Student: The target is a stress-response A/B barrel domain-containing protein.

Its sequence is: MIRHIVLFRFKPGVSWDDPRALEAEGMAAKVGGEVPDLQEWSTGRNISTRPIAYDFAVIGLLEDEAALDRYLVHPFHQEAIRKWREISEWVIADLEE

The starting minibinder is: SNRERALRLVELFIEDFYEELIEIIRNNPEEEARRQYEELIRVTLEGARFILEEYGISEEDQERILEEARRKLEAHGRELFANFEEIRQ

Here is the predicted structure of the unmutated complex.
Amino acid sequence: MIRHIVLFRFKPGVSWDDPRALEAEGMAAKVGGEVPDLQEWSTGRNISTRPIAYDFAVIGLLEDEAALDRYLVHPFHQEAIRKWREISEWVIADLEE
Amino acid sequence: SNRERALRLVELFIEDFYEELIEIIRNNPEEEARRQYEELIRVTLEGARFILEEYGISEEDQERILEEARRKLEAHGRELFANFEEIRQ
């Protein structure tokens, strides 16, 4: 099993008041239902005030590397990534479970 | 290697395009299906470019790989639209 973790940080000038951020959040929330390979999917906004905190996270569960590859290329995921790319940067961790 | 994995992902984009275009043809009249096909080429190549960039593929190699991918997508389009009515059955 692969635990897929993504942490997003807004570009300067972007906040949750930005309509683009609200759209991107809504799309990210739908990824779990649109991509069949995702066995678990959760999203959430950061609540920490620490300077090192990111703004938003998604966490998924995939069976193996082949499932991860299908997720990465899936059209709905690619559309969500396009929206997030306009307003943010991100880091990832893929963990074996 | 990163290059081998990136190329495998590009091939998955091409496979996904083929299946998606079949669904487009099944669900739309030809004029609209052709419009959606053109858009599907664009977004497929954009996604493939994002993956190549993530894996650190040089700009020169990206252009070569994407040009070959475009040719494959267009070949799929020619095949599927040549069989437009059969696909809709």

Tutor: All structures and binding effects here are predicted from computer models of the interface, not measured.

Student: The first step is V43I, in the binder's second helix, where valine only grazes target R82. For binding, is that an upgrade or a downgrade?

Tutor: Neither; the prediction is a sideways move. Isoleucine also just brushes R82, so its extra carbon seems to find nothing useful. The starting sequence remains the best design so far.

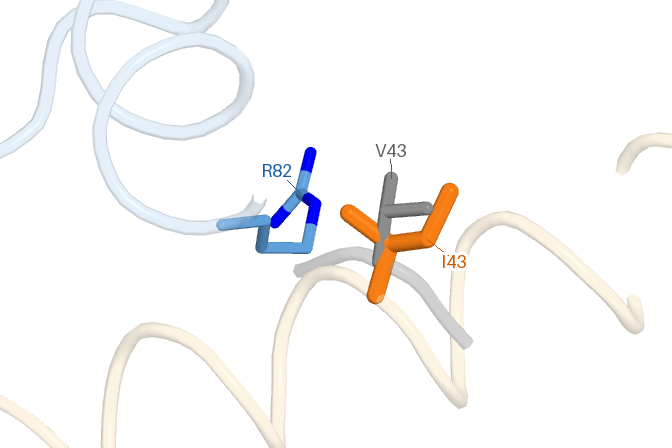
Binder mutation V43I beside target R82, with the old side chain gray, the new one orange and target residues blue. Each close-up shows one of several predicted models, with close polar atoms joined by dashes; a bond that most other predictions lack is treated as absent in the text.

Student: In the binder's first helix, F13 rests against target V73 and Q78. Does F13L reduce binding?

Tutor: No, predicted binding holds. Leucine keeps V73 but loses Q78, and binder R5 and R8 give up some contacts with target E65 and D69. Covering the nonpolar V73 may be this position's main job. With no gain, F13 stays.

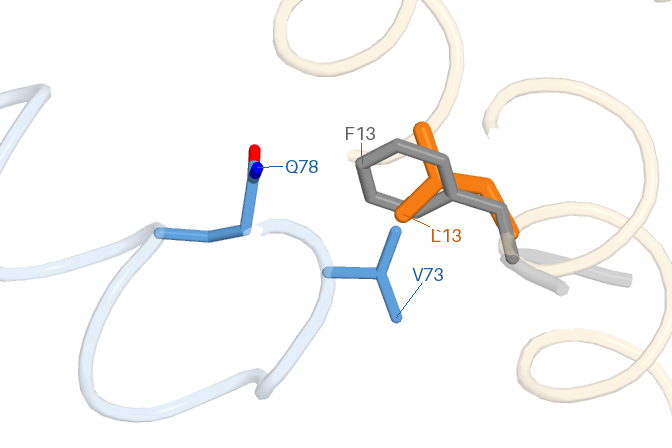
Binder mutation F13L with target V73 and Q78.

Student: Binder L9, also in the first helix, sits against target D69 and V73. With L9H, is binding tightened or loosened?

Tutor: Greatly loosened, by the look of the prediction, so L9 stays. The model cannot place this variant reliably, leaving its contacts unknown. A polar ring is probably a poor substitute for leucine against valine.

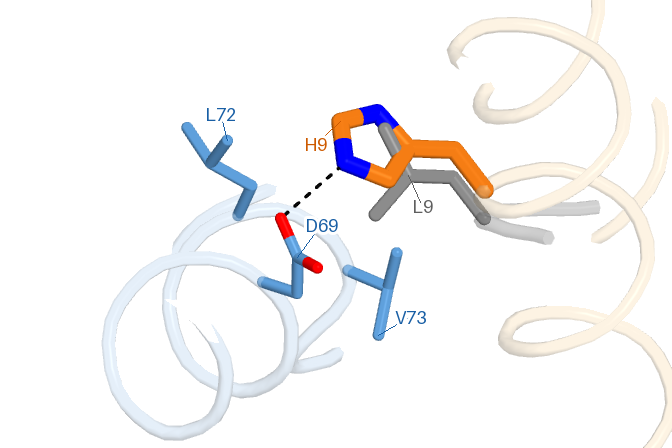
Binder mutation L9H with target D69, L72 and V73.

Student: E54, in the binder's second helix, lightly brushes target W90. What would you expect if E54W were tested against the target?

Tutor: Expect weaker binding, likely. No dependable bound arrangement emerges, so contacts cannot explain it. Tryptophan may simply be too bulky here, even with an aromatic neighbor on offer. The mutation is dropped.

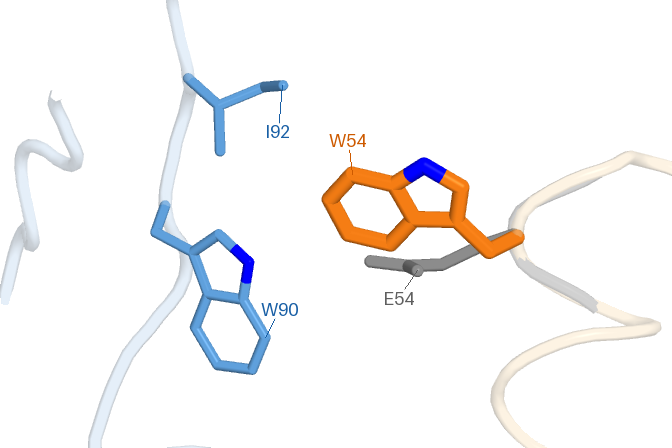
Binder mutation E54W, laid onto the earlier design's pose, with target W90 and I92.

Student: Back to binder V43 and its faint contact with target R82. Is V43N an upgrade?

Tutor: No, more of a predicted sidegrade. Asparagine settles against R82, but binder L9 loses its contact with target V73. The gain and loss may cancel, and V43 stays.

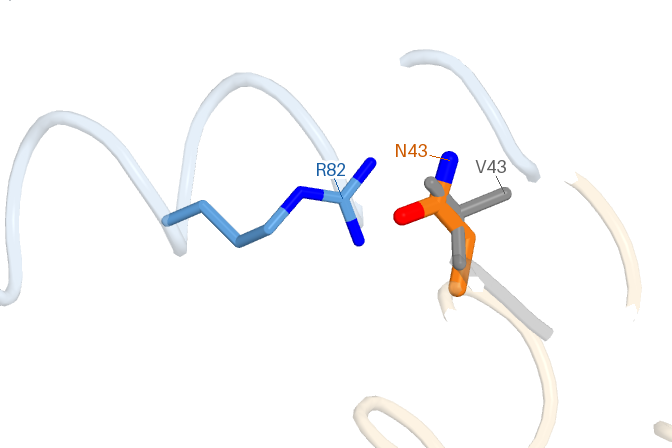
Binder mutation V43N with target R82.

Student: F13M replaces the binder ring that meets target V73 and Q78. Is that variant an upgrade or a downgrade?

Tutor: Neither; it is modelled as a sideways move, so F13 remains. Methionine keeps only V73, and the salt bridge from binder R8 to target E65 disappears. As with leucine, a sizable nonpolar side chain seems to be enough.

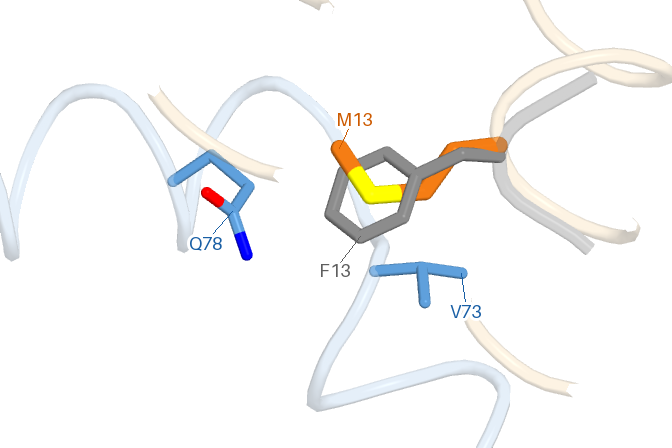
Binder mutation F13M with target V73 and Q78.

Student: The next step pairs L12V with G47L. Binder L12, in the first helix, lies against target D69 and V73, while G47, in the second, skims target Q78. Does the pair reduce binding?

Tutor: Yes, it reduces predicted binding, and neither mutation is kept. The variant's placement is too uncertain to read contacts from. Valine might reach too little surface, or leucine might crowd the space glycine leaves, but their effects cannot be separated.

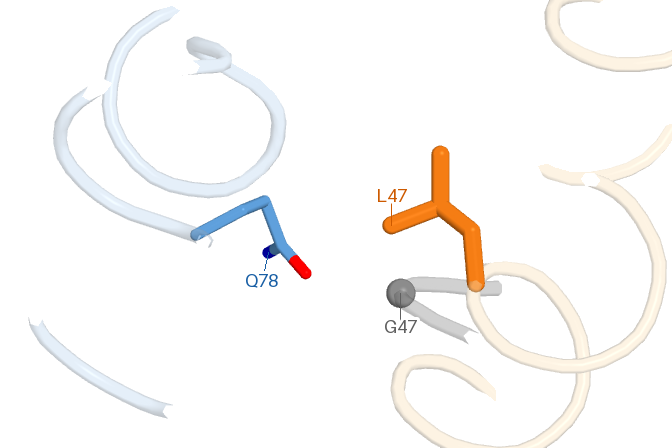
Binder mutation G47L with target Q78.

Student: With L9F, replacing the binder leucine against target D69 and V73, is binding tightened or loosened?

Tutor: Loosened by a lot, going by the model, which finds no trustworthy placement. Phenylalanine is hydrophobic yet fares badly, like histidine, so polarity alone is an unlikely explanation. The site probably suits leucine's shape better than a flat ring. L9 stays.

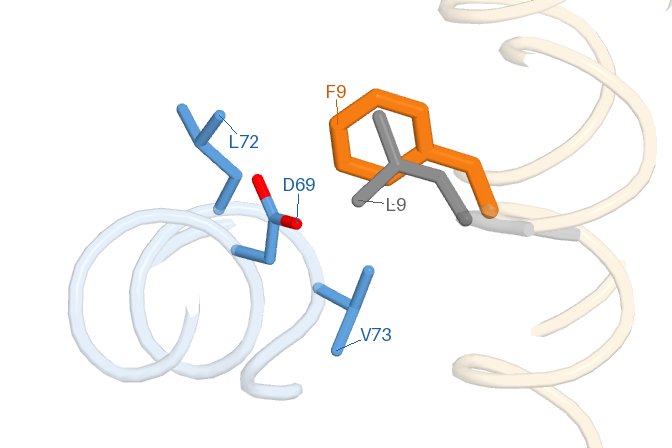
Binder mutation L9F with target D69, L72 and V73.

Student: What would you expect from E54D, which shortens the binder glutamate that grazes target W90?

Tutor: Expect roughly unchanged binding. Aspartate makes no lasting contact with the target, which suggests that touching W90 is worth little. This position seems to tolerate shrinking better than added bulk. E54 is retained.

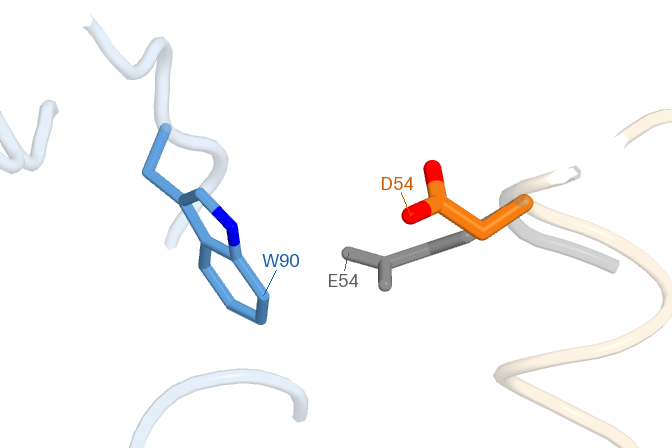
Binder mutation E54D with target W90.

Student: Is L12I an upgrade, given that the binder's leucine leans on target D69 and V73?

Tutor: No, it is computed to be more of a sidegrade, so L12 stays. Isoleucine holds V73 but not D69, and binder R8 loses its salt bridges to target E65 and D69. The nonpolar contact may matter more than those charge pairs.

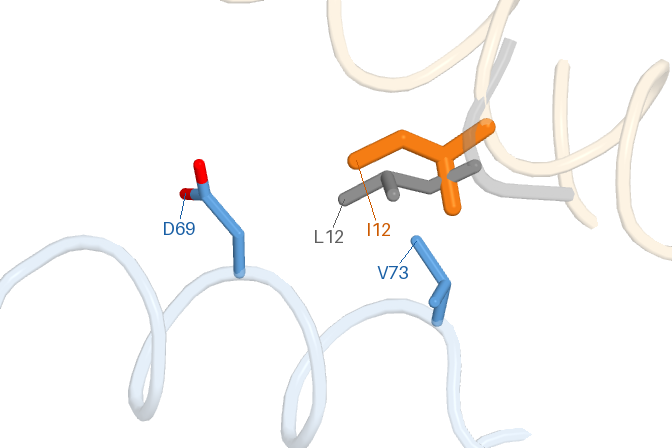
Binder mutation L12I with target D69 and V73.

Student: R5, early in the binder's first helix, lies along target E65 and forms salt bridges with E65 and D69. Is R5K an upgrade or a downgrade?

Tutor: Neither; predicted binding moves sideways. Lysine loses the close packing but keeps the salt bridges, so either positive side chain appears to suit this acidic patch. The starting sequence is still the best design so far.

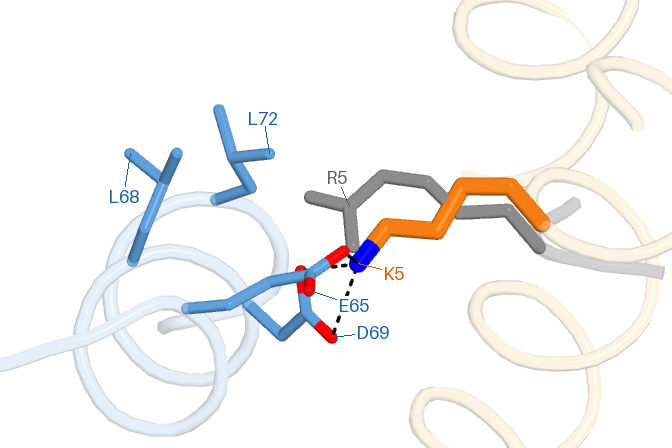
Binder mutation R5K with target E65, L68, D69 and L72.

Student: I51, in the binder's second helix, has no consistent contact with the target. Does I51Y reduce binding?

Tutor: No, it increases predicted binding, and this variant becomes the best design so far. Tyrosine nestles against target L72 and hydrogen bonds to the L72 backbone and to Q78. Binder L9 also gains contact with target L72, and binder E20 with target P75. The longer side chain probably spans a gap that isoleucine cannot, with its ring supplying packing and its hydroxyl finding polar partners.

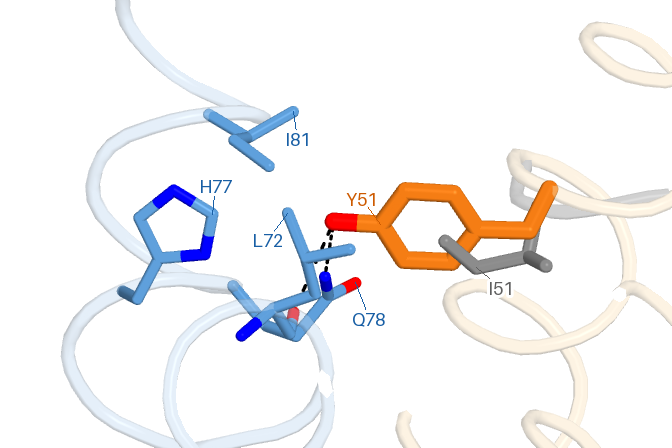
Binder mutation I51Y with target L72, H77, Q78 and I81.

Student: In that design, E20 on the binder's first helix touches target P75, and binder V43 now presses against target R82. With E20Q and V43K together, is binding tightened or loosened?

Tutor: Tightened, by the look of the model, so both join Y51 in the best design so far. Q20 still rests on P75. K43 forms a salt bridge with target E79, lies against R82 and hydrogen bonds to it through the binder backbone. These gains may outweigh placing lysine near the positive R82 and losing the contact between binder L9 and target V73, but this step cannot credit either mutation alone.

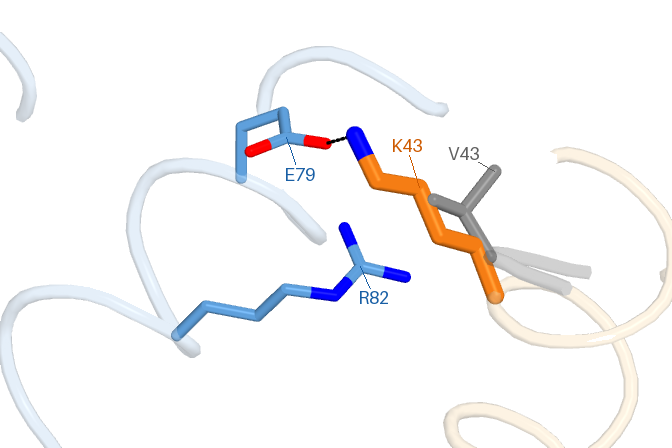
Binder mutation V43K with target E79 and R82.

Student: F50, in the binder's second helix, now lies against target R85 and W90. What would you expect if F50G were applied?

Tutor: Expect binding to stay about the same. Glycine makes no persistent contact with the target, so the contacts do not explain why losing a whole ring costs so little. Perhaps this patch is peripheral. F50 is kept.

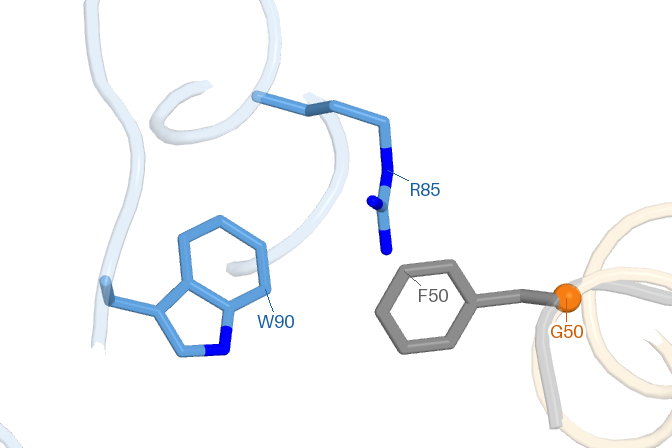
Binder mutation F50G with target R85 and W90.

Student: Next come D16N and K43T together. D16, in the binder's first helix, hardly reaches target V73 and P75, while K43 engages target E79 and R82. Is the pair an upgrade?

Tutor: No, the prediction is more of a sidegrade, so the pair is not adopted. N16 hydrogen bonds to the V73 backbone, binder R8 gains a salt bridge to target E65, and binder L9 regains V73. T43 still touches R82 but loses the backbone hydrogen bond and the E79 salt bridge, and binder E46 loses its bridge to R82. The changes plausibly offset one another.

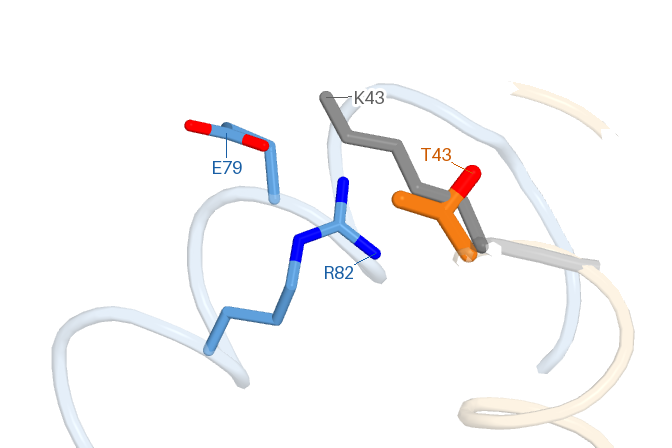
Binder mutation K43T with target E79 and R82.

Student: And D16N alone, replacing the binder aspartate that skims target V73 and P75? Is that an upgrade or a downgrade?

Tutor: A predicted upgrade, and it is kept. N16 again bonds to the V73 backbone, with the same gains for binder R8 and L9. Asparagine's amide can donate a hydrogen bond to a backbone carbonyl, which charged aspartate cannot, and that likely explains the benefit. The comparison also suggests that K43T cancels this gain in the previous step.

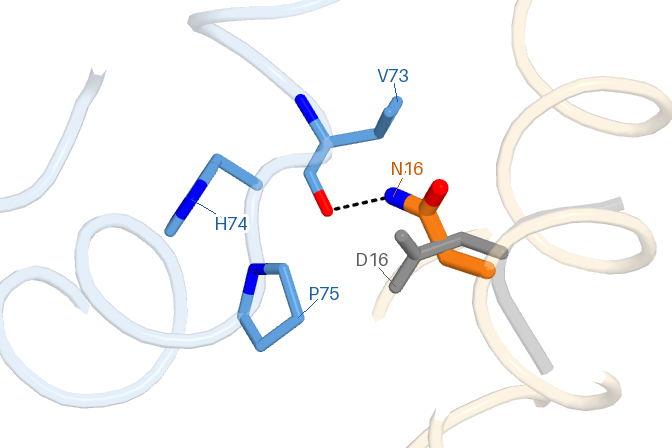
Binder mutation D16N with target V73, H74 and P75.

Student: Which design ranks best overall?

Tutor: The one carrying D16N, E20Q, V43K and I51Y. Its predicted binding is far better than the starting design's, and its interface is modelled with confidence.

Its sequence is: SNRERALRLVELFIENFYEQLIEIIRNNPEEEARRQYEELIRKTLEGARFYLEEYGISEEDQERILEEARRKLEAHGRELFANFEEIRQ

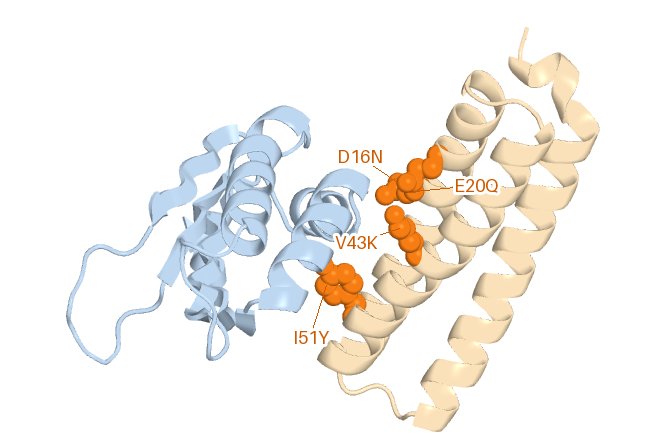
The whole final complex, with the target pale blue, the binder pale orange and the side chains that differ from the start as orange spheres.

Student: So what does this target want from a binder?

Tutor: The predictions favor a nonpolar group around target V73, built from binder L9, L12 and F13. Position 9 looks the most demanding and favors leucine, while 12 accepts isoleucine and 13 accepts leucine or methionine. Nearby, they favor side chains that hydrogen bond to the target's backbone: asparagine at binder position 16 for V73, and tyrosine at 51 for L72, with a further bond to target Q78.

Around that center, the favored design matches charges. Binder R5, for which lysine also serves, joins R8 opposite target E65 and D69. Binder K43 pairs with target E79, and binder E46 with target R82 and R85. Binder Q20 covers target P75, though its own contribution is unresolved, and the ring of binder F50 appears dispensable.

The predictions argue against histidine or phenylalanine at binder position 9, tryptophan at 54, and L12V combined with G47L. Added bulk seems to pay where it has room and reaches a matching partner, as tyrosine does at 51.